Interviewer: A helical tryptophan on our target, a HEPN domain-containing protein, lies against the second helix of a 90-residue minibinder.

The target sequence is: MVSTVTMKKSKRVGRADIWMDEAKYDFDTCLELHTLGRFNWVCTCSQQVGEKAIKSLFLLNGVDYPWTHSIVDLLDGLREIVPIEDDEFLALRHCASELDPHYTETRYPDAVAGNQAPYTYYDDKRSEECLKNARRLLEWVEKQIQ

The starting binder is: GDDDDDLADFIQQEIESFLQDFDRIVEEIQASGGKPTKEQIDRLLDAIFSFQQDVLDEEAGPDFSDEQLRQVYSEAREFFRALKRLILRN

Predicted starting complex, target first:
């Protein structure tokens, strides 16, 4: 079991705001990286958007998030707290599963061993998929905060 | 408190280590004509993302104050802006 971050209630609200702000900043960075043609880094950054957005929602619901970088694991845990319809959950979980590998694989050439170099494996279409997945997660979290 | 001072020292040391790595790559770029290769850009981006990911999410995240978190991400954004300027100048 991944250890859980433990916080005081008042600190949770302030920290949730920071995570949401940083998720939004990261999404802007993803868009900039895409424009610059740095497609593998778009996917690294997109994973961070999803991770931070989901962590923020844990804290806004008064619950400490698991200490993990996996968006899939965060979403699975979040569903125990926030009701999510089956179809919506599966769509969000798919977005998360597409982003999770990019925490490691885009940063380290060895993580793509046996494949092409990371920058040739990641093209504009793969970058657009990462952006789409990150946007879906971010927008969903923003709706839950409303 | 004393815990806040220890984390501040840790963050400062991580910033200094990151600066050394970043500056070394920038010096390589300067020595080779001032236009970064794709590989050099990737190394700079790796340094930026590793800095924020390793410092915050793996090692000390729950203990960071809001100010410390903002500092780390603000530094990372400043270095990304510097990298962007380096790329766009050609």
């Amino acid at each position: 079991m991944v250890s859980t971050v433990t916080m005081k209630k008042s600190k949770r609200v302030g920290r949730a705001d920071i995570w949401m702000d940083e998720a939004k900043y990261d999404f802007d960075t993803c868009l900039e990286l895409h424009t610059l043609g740095r497609f593998n880094w778009v996917c690294t950054c997109s994973q961070q958007v999803g991770e931070k957005a989901i962590k923020s929602l844990f804290l806004l619901n008064g619950v400490d998030y698991p200490w993990t970088h996996s968006i899939v694991d965060l979403l699975d845990g979040l569903r125990e707290i926030v009701p999510i319809e089956d179809d919506e959950f599966l769509a969000l979980r798919h977005c998360a599963s597409e982003l999770d590998p990019h925490y490691t694989e885009t940063r380290y050439p060895d993580a793509v061993a046996g494949n092409q170099a990371p920058y040739t494996y990641y093209d504009d279409k793969r970058s657009e998929e990462c952006l789409k997945n990150a946007r879906r997660l971010l927008e969903w979290v923003e709706k839950q905060i409303q | 408190g004393d815990d806040d001072d220890d984390l501040a020292d840790f963050i400062q040391q991580e910033i200094e280590s990151f600066l050394q790595d970043f500056d070394r790559i920038v010096e390589e770029i300067q020595a080779s004509g001032g236009k970064p290769t794709k590989e050099q850009i990737d190394r700079l981006l790796d340094a930026i993302f590793s800095f924020q990911q390793d410092v915050l999410d793996e090692e000390a995240g729950p203990d960071f104050s809001d100010e410390q978190l903002r500092q780390v991400y603000s530094e990372a954004r400043e270095f990304f802006r510097a990298l962007k300027r380096l790329i766009l100048r050609n």

What kind of evidence are we discussing?

Designer: All structures and outcomes here are computed predictions, so real binding may differ. Each candidate is made from the current lead, initially the starting binder, and compared with it.

Interviewer: The first candidate changes the binder with Gln53Met and Arg77Val. What happens?

Designer: Gln53 touches target Tyr103 and hydrogen-bonds to Arg107, while Arg77 forms a salt bridge with target Glu22 and touches Tyr25. The modelled interaction gets weaker. The binder shifts, with Met53 against target Trp19, Gln48, Glu51 and Lys52, and Val77 against Glu22. The new packing probably cannot repay the lost polar bonds.

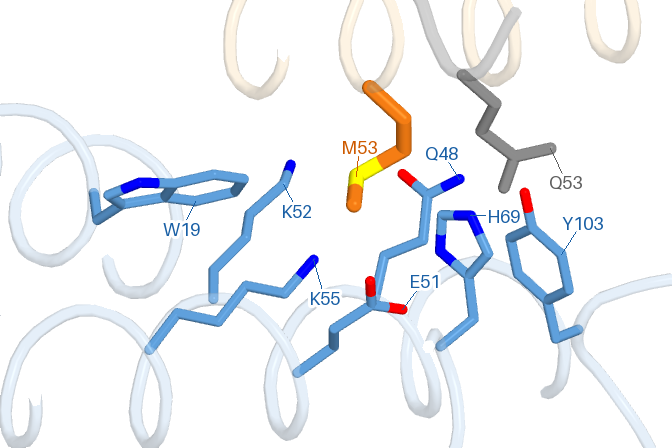
Gln53Met, with the old side chain gray, the new one orange, and target residues including Trp19, Gln48 and Tyr103 blue. Throughout, dashed lines are the polar contacts of just the one model drawn; some don't hold up in repeat predictions, and the text doesn't count them.

Interviewer: What about Phe49Val, Asp57Gly and Ser65Val?

Designer: Phe49 nestles among target Leu33, Trp41, Thr44 and Cys45, Asp57 meets target His69, and Ser65 grazes target Arg15. The modelled interaction becomes much weaker, and the binder cannot be placed reliably. Shrinking the aromatic side chain or putting flexible glycine in a helix could each contribute.

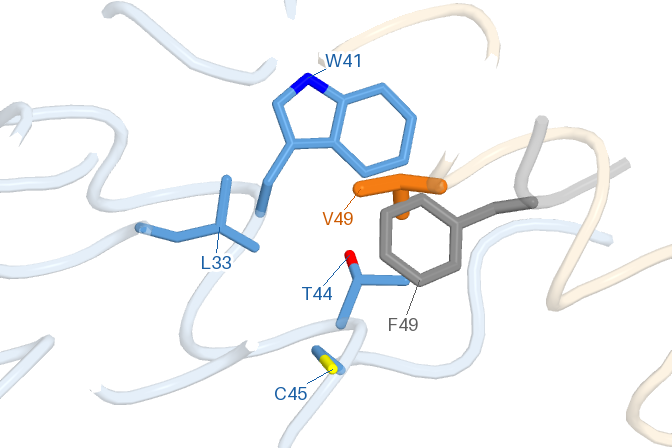
Phe49Val with target Leu33, Trp41, Thr44 and Cys45.

Interviewer: And Leu45Trp, Glu58Asp and Leu88Tyr?

Designer: Leu45 contacts target Leu33, Arg38 and Trp41, Glu58 skims target Trp67, and Leu88 meets target Leu36. The result is a far weaker modelled interaction. Trp45 touches target Thr29, Leu33 and Trp41, the other two keep their neighbours, and binder Gln53 loses target Arg107. Tryptophan may be too bulky here, though its effect is not isolated.

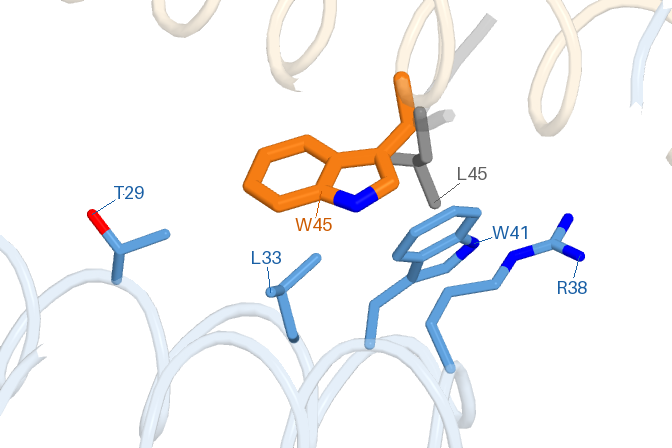
Leu45Trp with target Thr29, Leu33, Arg38 and Trp41.

Interviewer: How do Asp46Phe, Gln52Arg and Ser65Gln fare?

Designer: Asp46 touches target Trp41 and pairs with Arg107, while Gln52 and Ser65 only brush target Lys52 and Arg15, respectively. The modelled interaction weakens. In a shifted pose, Phe46 meets target Trp41 and Pro109, and Gln65 has no stable partner. Arg52 bridges to target Glu22 and Asp26 but approaches target Lys52, so repulsion may offset the gain.

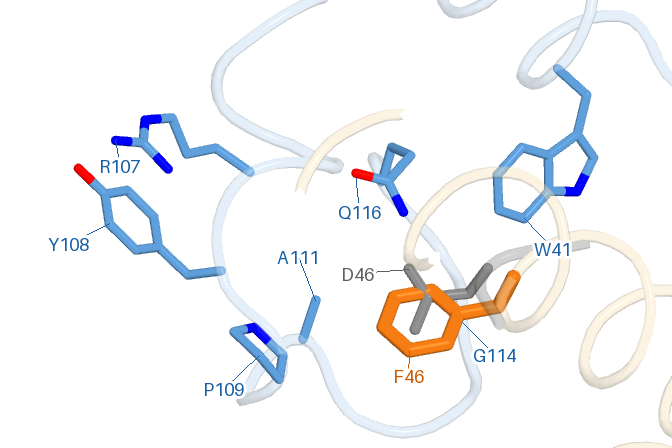
Asp46Phe with target residues including Trp41, Arg107 and Pro109.

Interviewer: What comes of Asp42Glu, Phe64Glu and Lys84Phe?

Designer: Asp42 bonds to target Arg38 and Trp41, Phe64's backbone to target Lys11 and Arg15, and Lys84 to target Glu32. This candidate's modelled interaction is much weaker, with no dependable arrangement to inspect. Disturbing salt bridges on both contacting helices is one plausible cause.

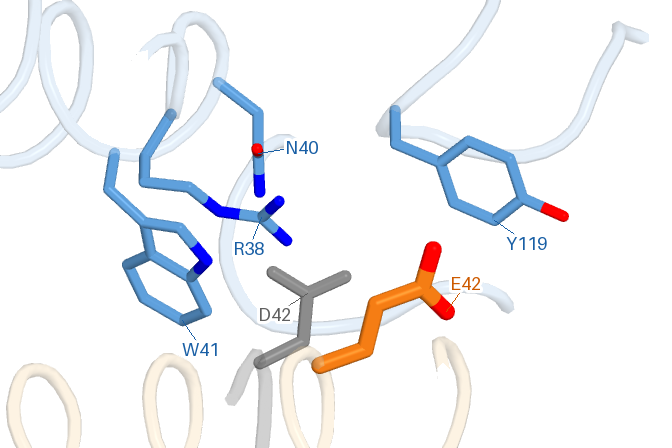
Asp42Glu laid onto the earlier design's pose, with target Arg38, Asn40, Trp41 and Tyr119.

Interviewer: Suppose the changes are Asp21Val, Asp46Ala and Tyr73Phe.

Designer: Binder Asp21 has no regular partner, Asp46 meets target Trp41 and Arg107, and Tyr73 lies against target Trp19, Glu22 and Lys52. The modelled interaction gets stronger, and all three changes enter the current lead. Val21 stays free, Ala46 keeps target Trp41, and Phe73 meets target Ile18, Trp19 and Glu22. Binder Asp57 now pairs with target Arg107, and binder Gln52 bonds to target Lys52. A ring without its hydroxyl may suit that partly nonpolar patch, but no single change can take the credit.

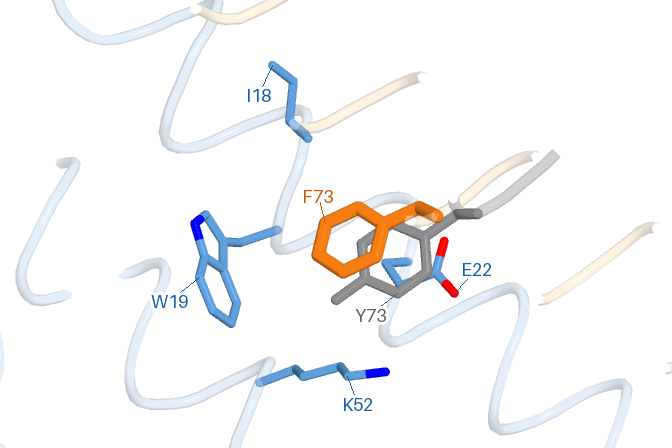
Tyr73Phe with target Ile18, Trp19, Glu22 and Lys52.

Interviewer: What do Ser50Asp, Asp66Tyr and Arg77Val do?

Designer: Ser50 hydrogen-bonds to the backbone of target Thr106, while Asp66 and Arg77 pair with target Arg15 and Glu22, respectively. The modelled interaction weakens sharply. The binder moves, leaving Asp50 grazing target Arg107, Tyr66 on target Gly14 and Ile18, and Val77 on target Tyr25. Those polar bonds are gone, which likely explains the loss.

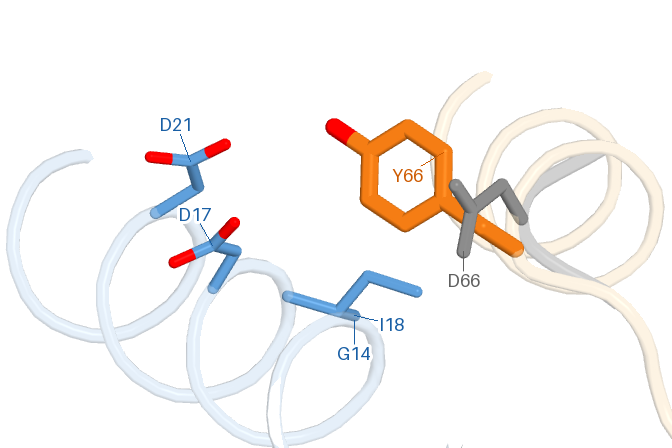
Asp66Tyr, with the old binder laid onto the new pose, near target Gly14, Asp17, Ile18 and Asp21.

Interviewer: And Glu58Met with Phe80Trp?

Designer: Glu58 skims target Trp67, and Phe80 covers target Thr29, Glu32 and Leu33. The modelled interaction is about the same, so neither is kept. Met58 remains peripheral, while Trp80 adds target Tyr25 and a hydrogen bond to Glu32. The contacts don't explain why that brings no benefit.

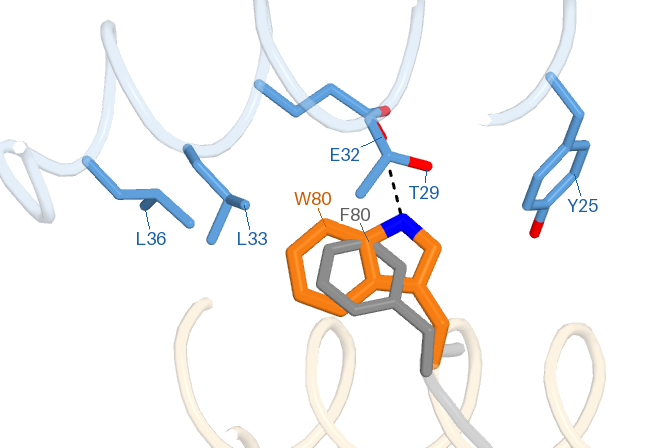
Phe80Trp with target Tyr25, Thr29, Glu32, Leu33 and Leu36.

Interviewer: How about Val21Glu with Phe80Met?

Designer: Val21 is off the interface, and Phe80 covers the patch just described. The modelled interaction holds roughly steady, and the current lead stays. Glu21 finds no partner and Met80 retains only target Thr29, suggesting that the ring's wider coverage is dispensable here.

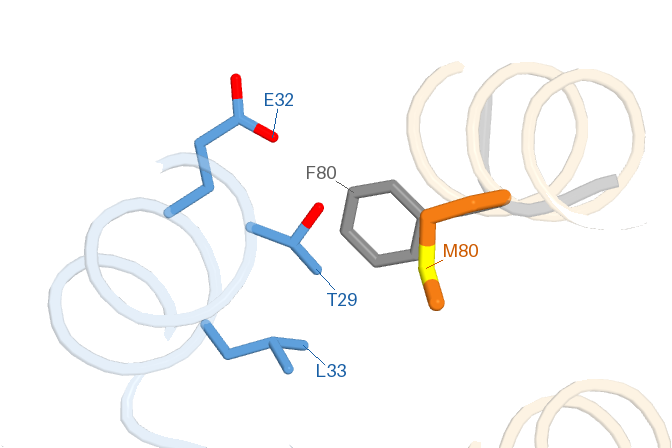
Phe80Met with target Thr29, Glu32 and Leu33.

Interviewer: What follows from Ser50Met and Phe73Leu?

Designer: Ser50 bonds to target Thr106's backbone, and Phe73 spans target Ile18, Trp19 and Glu22. A weaker modelled interaction follows. Met50 rests against target Thr106 and Arg107 without that bond, Leu73 reaches only target Glu22, and binder Gln52 loses its bond to target Lys52. Either the missing hydroxyl or the missing ring could be responsible.

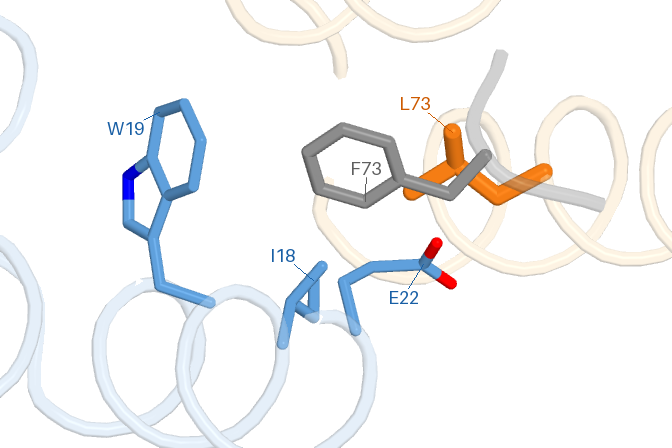
Phe73Leu with target Ile18, Trp19 and Glu22.

Interviewer: And Val21Ala with Ala46Met?

Designer: Val21 has no lasting contact, and Ala46 touches only target Trp41. The modelled interaction is essentially unchanged, so neither carries forward. Ala21 meets target Val112, Met46 adds target Thr106, Ala111 and Gln116, and the binder's first helix reaches target Tyr108. Extra contact along this loop apparently offers little.

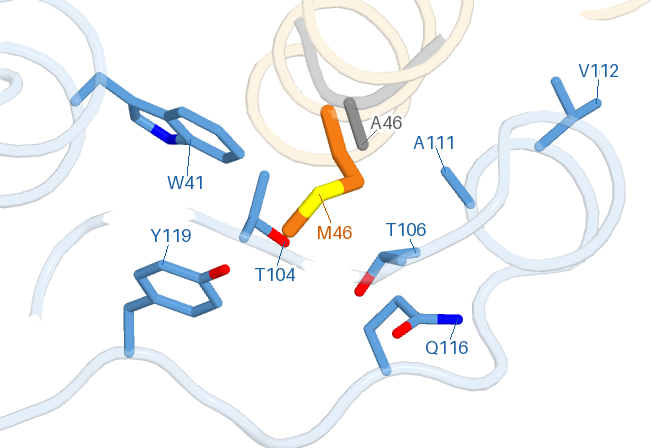
Ala46Met with target residues including Trp41, Thr106, Ala111 and Gln116.

Interviewer: What about Lys38Arg and Ala46Asp?

Designer: Binder Lys38 touches target Arg38 and bonds to it through the backbone, despite their like charges, while Ala46 meets target Trp41. The modelled interaction stays about level, leaving the current lead in place. The binder's new Arg38 touches target Tyr119, still near the same positive charge. Asp46 keeps target Trp41 without regaining its original salt bridge. Position 46 seems fairly tolerant.

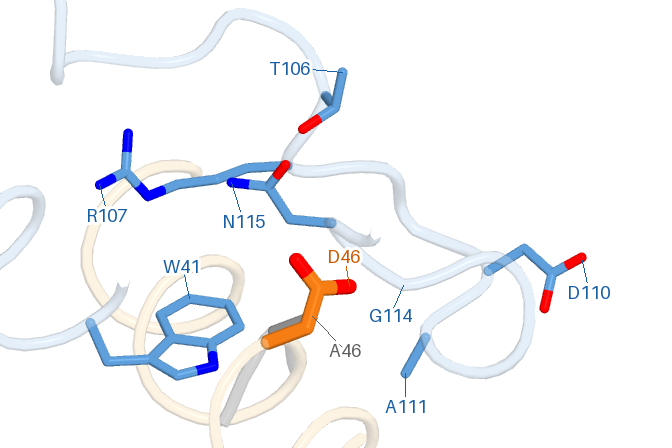
Ala46Asp with target residues including Trp41, Thr106 and Arg107.

Interviewer: How does the candidate with Asp57Asn and Leu88Lys compare?

Designer: Asp57 hydrogen-bonds to target His69 and pairs with Arg107, while Leu88 now just brushes target Leu36. Its modelled interaction is comparable, and it is not adopted. Asn57 preserves the bond to target His69, and Lys88 has no steady partner. The charge at binder position 57 therefore looks optional.

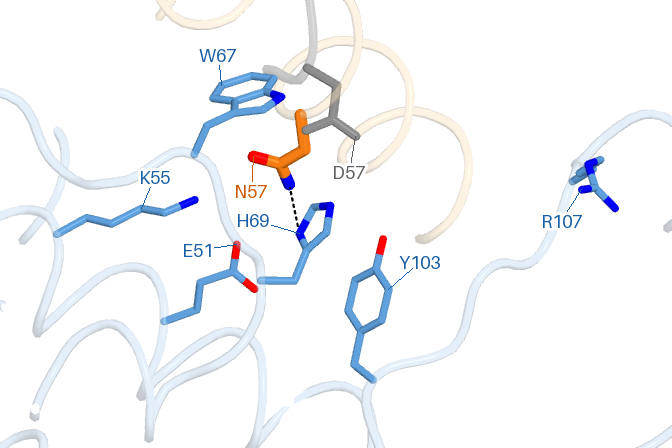
Asp57Asn with target residues including Trp67, His69 and Arg107.

Interviewer: And Glu58Ser with Gly61Leu?

Designer: Both sit in a binder loop, where Glu58 skims target Trp67 and Gly61 makes no consistent contact. The modelled interaction strengthens, and this becomes the current lead. Ser58 still skims target Trp67, while Leu61 settles against target Trp19, which binder Phe73 gives up. Binder Asp57 also loses its salt bridge. Covering the tryptophan with a nonpolar side chain is a plausible benefit, although Ser58 may contribute.

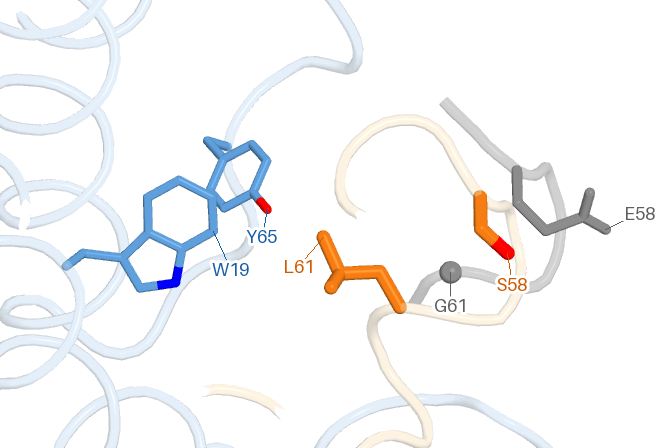
Gly61Leu and Glu58Ser with target Trp19 and Tyr65.

Interviewer: What happens with Asp63Tyr and Phe64Glu?

Designer: Asp63 grazes target Lys11, and Phe64 makes backbone hydrogen bonds to target Lys11 and Arg15. The modelled interaction comes out weaker. Tyr63 finds no stable partner, and Glu64 keeps only the bond to target Arg15. The loop's shape may matter more than offering an acid to these basic residues.

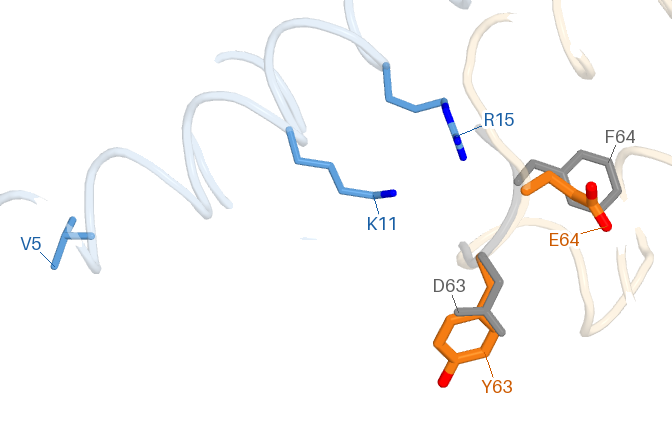
Phe64Glu and Asp63Tyr with target Val5, Lys11 and Arg15.

Interviewer: Consider Phe10Ala, Phe49Val and Leu69Phe.

Designer: Phe10 is off the interface, Phe49 meets target Trp41 and Cys45, and Leu69 lies among target Arg15, Ile18 and Trp19. Together the changes weaken the modelled interaction. Val49 touches target Trp41 and Thr44, Phe69 keeps leucine's neighbours, and Ala10 stays clear of the target. Valine may underfill its site, or losing Phe10 may loosen the binder's own fold.

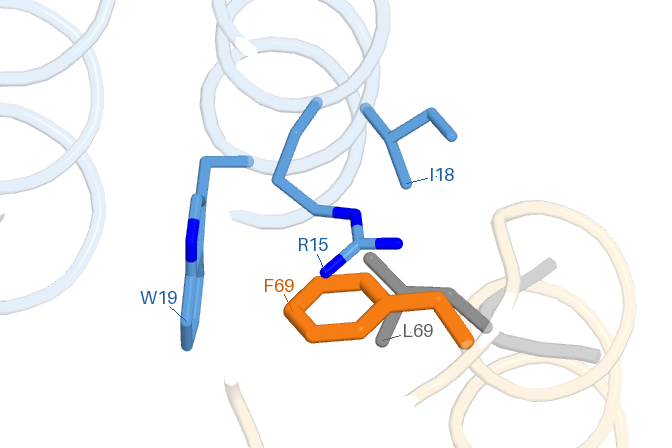
Leu69Phe with target Arg15, Ile18 and Trp19.

Interviewer: What about Asp2Leu and Ser17Arg?

Designer: Both belong to the binder's first helix, and neither original residue holds a target contact. The modelled interaction hardly changes, so the current lead stands. Leu2 remains free, while Arg17 meets target Tyr108. Again, reaching that tyrosine seems to add little.

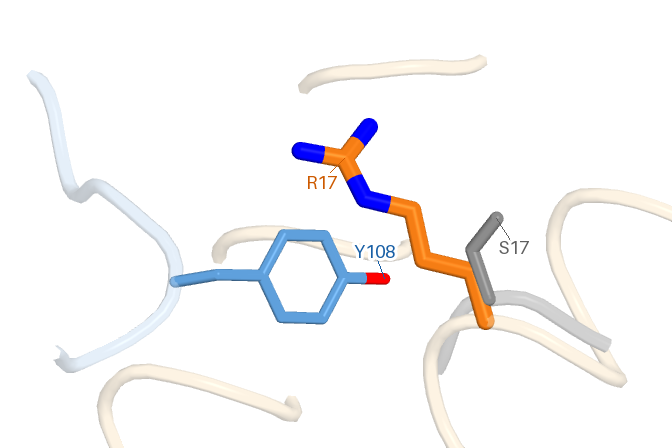
Ser17Arg with target Tyr108.

Interviewer: And Glu14Met with Leu69Phe?

Designer: Glu14 has no regular partner, and Leu69 touches target Arg15, Ile18 and Trp19. The modelled interaction remains similar, and neither is retained. Met14 brushes target Tyr108, and Phe69 occupies leucine's patch. This suggests that the earlier loss involving Leu69Phe owes more to Phe10Ala or Phe49Val.

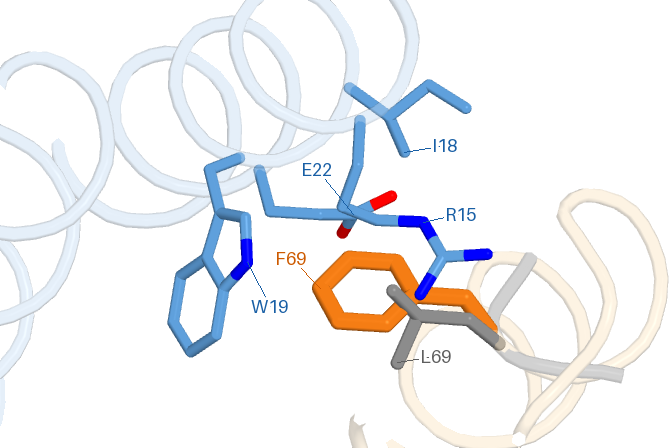
Leu69Phe with target Arg15, Ile18, Trp19 and Glu22.

Interviewer: How do Gln52Asn, Phe80Met and Asn90Gln fare?

Designer: Gln52 hydrogen-bonds to target Lys52, Phe80 covers target Thr29, Glu32 and Leu33, and Asn90 is free of the target. The modelled interaction gets weaker. Asn52 bonds to target Gln48 instead, Met80 keeps only target Thr29, and Gln90 stays free. Since an earlier candidate tolerates Phe80Met, the shorter amide at binder position 52 is a reasonable suspect, though unproven.

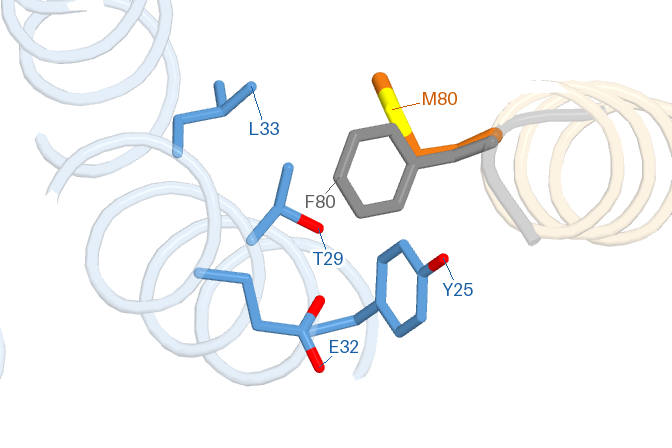
Phe80Met with target Tyr25, Thr29, Glu32 and Leu33.

Interviewer: Which design comes out best overall?

Designer: The one carrying Asp21Val, Asp46Ala, Glu58Ser, Gly61Leu and Tyr73Phe, which has a confidently predicted interface and a stronger modelled interaction than the start.

Its sequence is: GDDDDDLADFIQQEIESFLQVFDRIVEEIQASGGKPTKEQIDRLLAAIFSFQQDVLDSEALPDFSDEQLRQVFSEAREFFRALKRLILRN

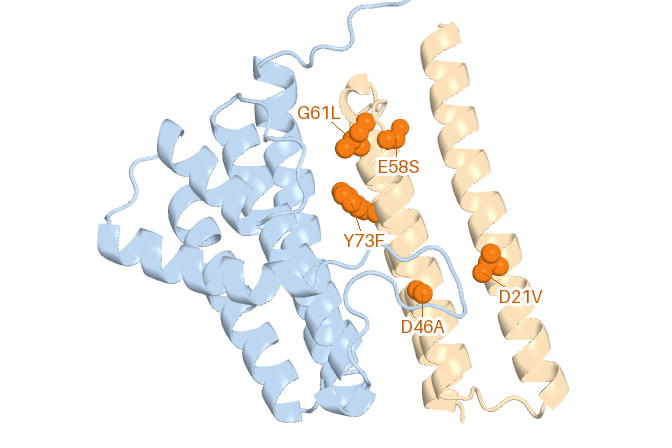
The whole final complex, with the target pale blue, the binder pale orange, and side chains that differ from the start as orange spheres.

Interviewer: So what does this target want from a binder?

Designer: The predictions favor nonpolar cover for two target tryptophans. Binder Leu45, Ala46 and Phe49 gather at Trp41, while binder Leu56, Leu61 and Leu69 cover Trp19, with Phe73's ring nearby on target Ile18.

Around these patches they favor matched charges: binder Asp42, Asp66, Arg77 and Lys84 opposite target Arg38, Arg15, Glu22 and Glu32, respectively. They also favor a small hydrogen-bonding side chain at binder position 50, glutamine's reach at 52, and a loop around Phe64 whose backbone meets target Lys11 and Arg15. Binder positions 21, 46, 69 and 80 allow some variety, and reaching target Tyr108 brings no clear predicted gain.

Because the changes come in groups, each warning is an inference. Still, the predictions argue against tryptophan at binder position 45, valine at 49 or 77, glutamate at 64, and trading the polar bonds at 50, 53 and 66 for nonpolar contact alone.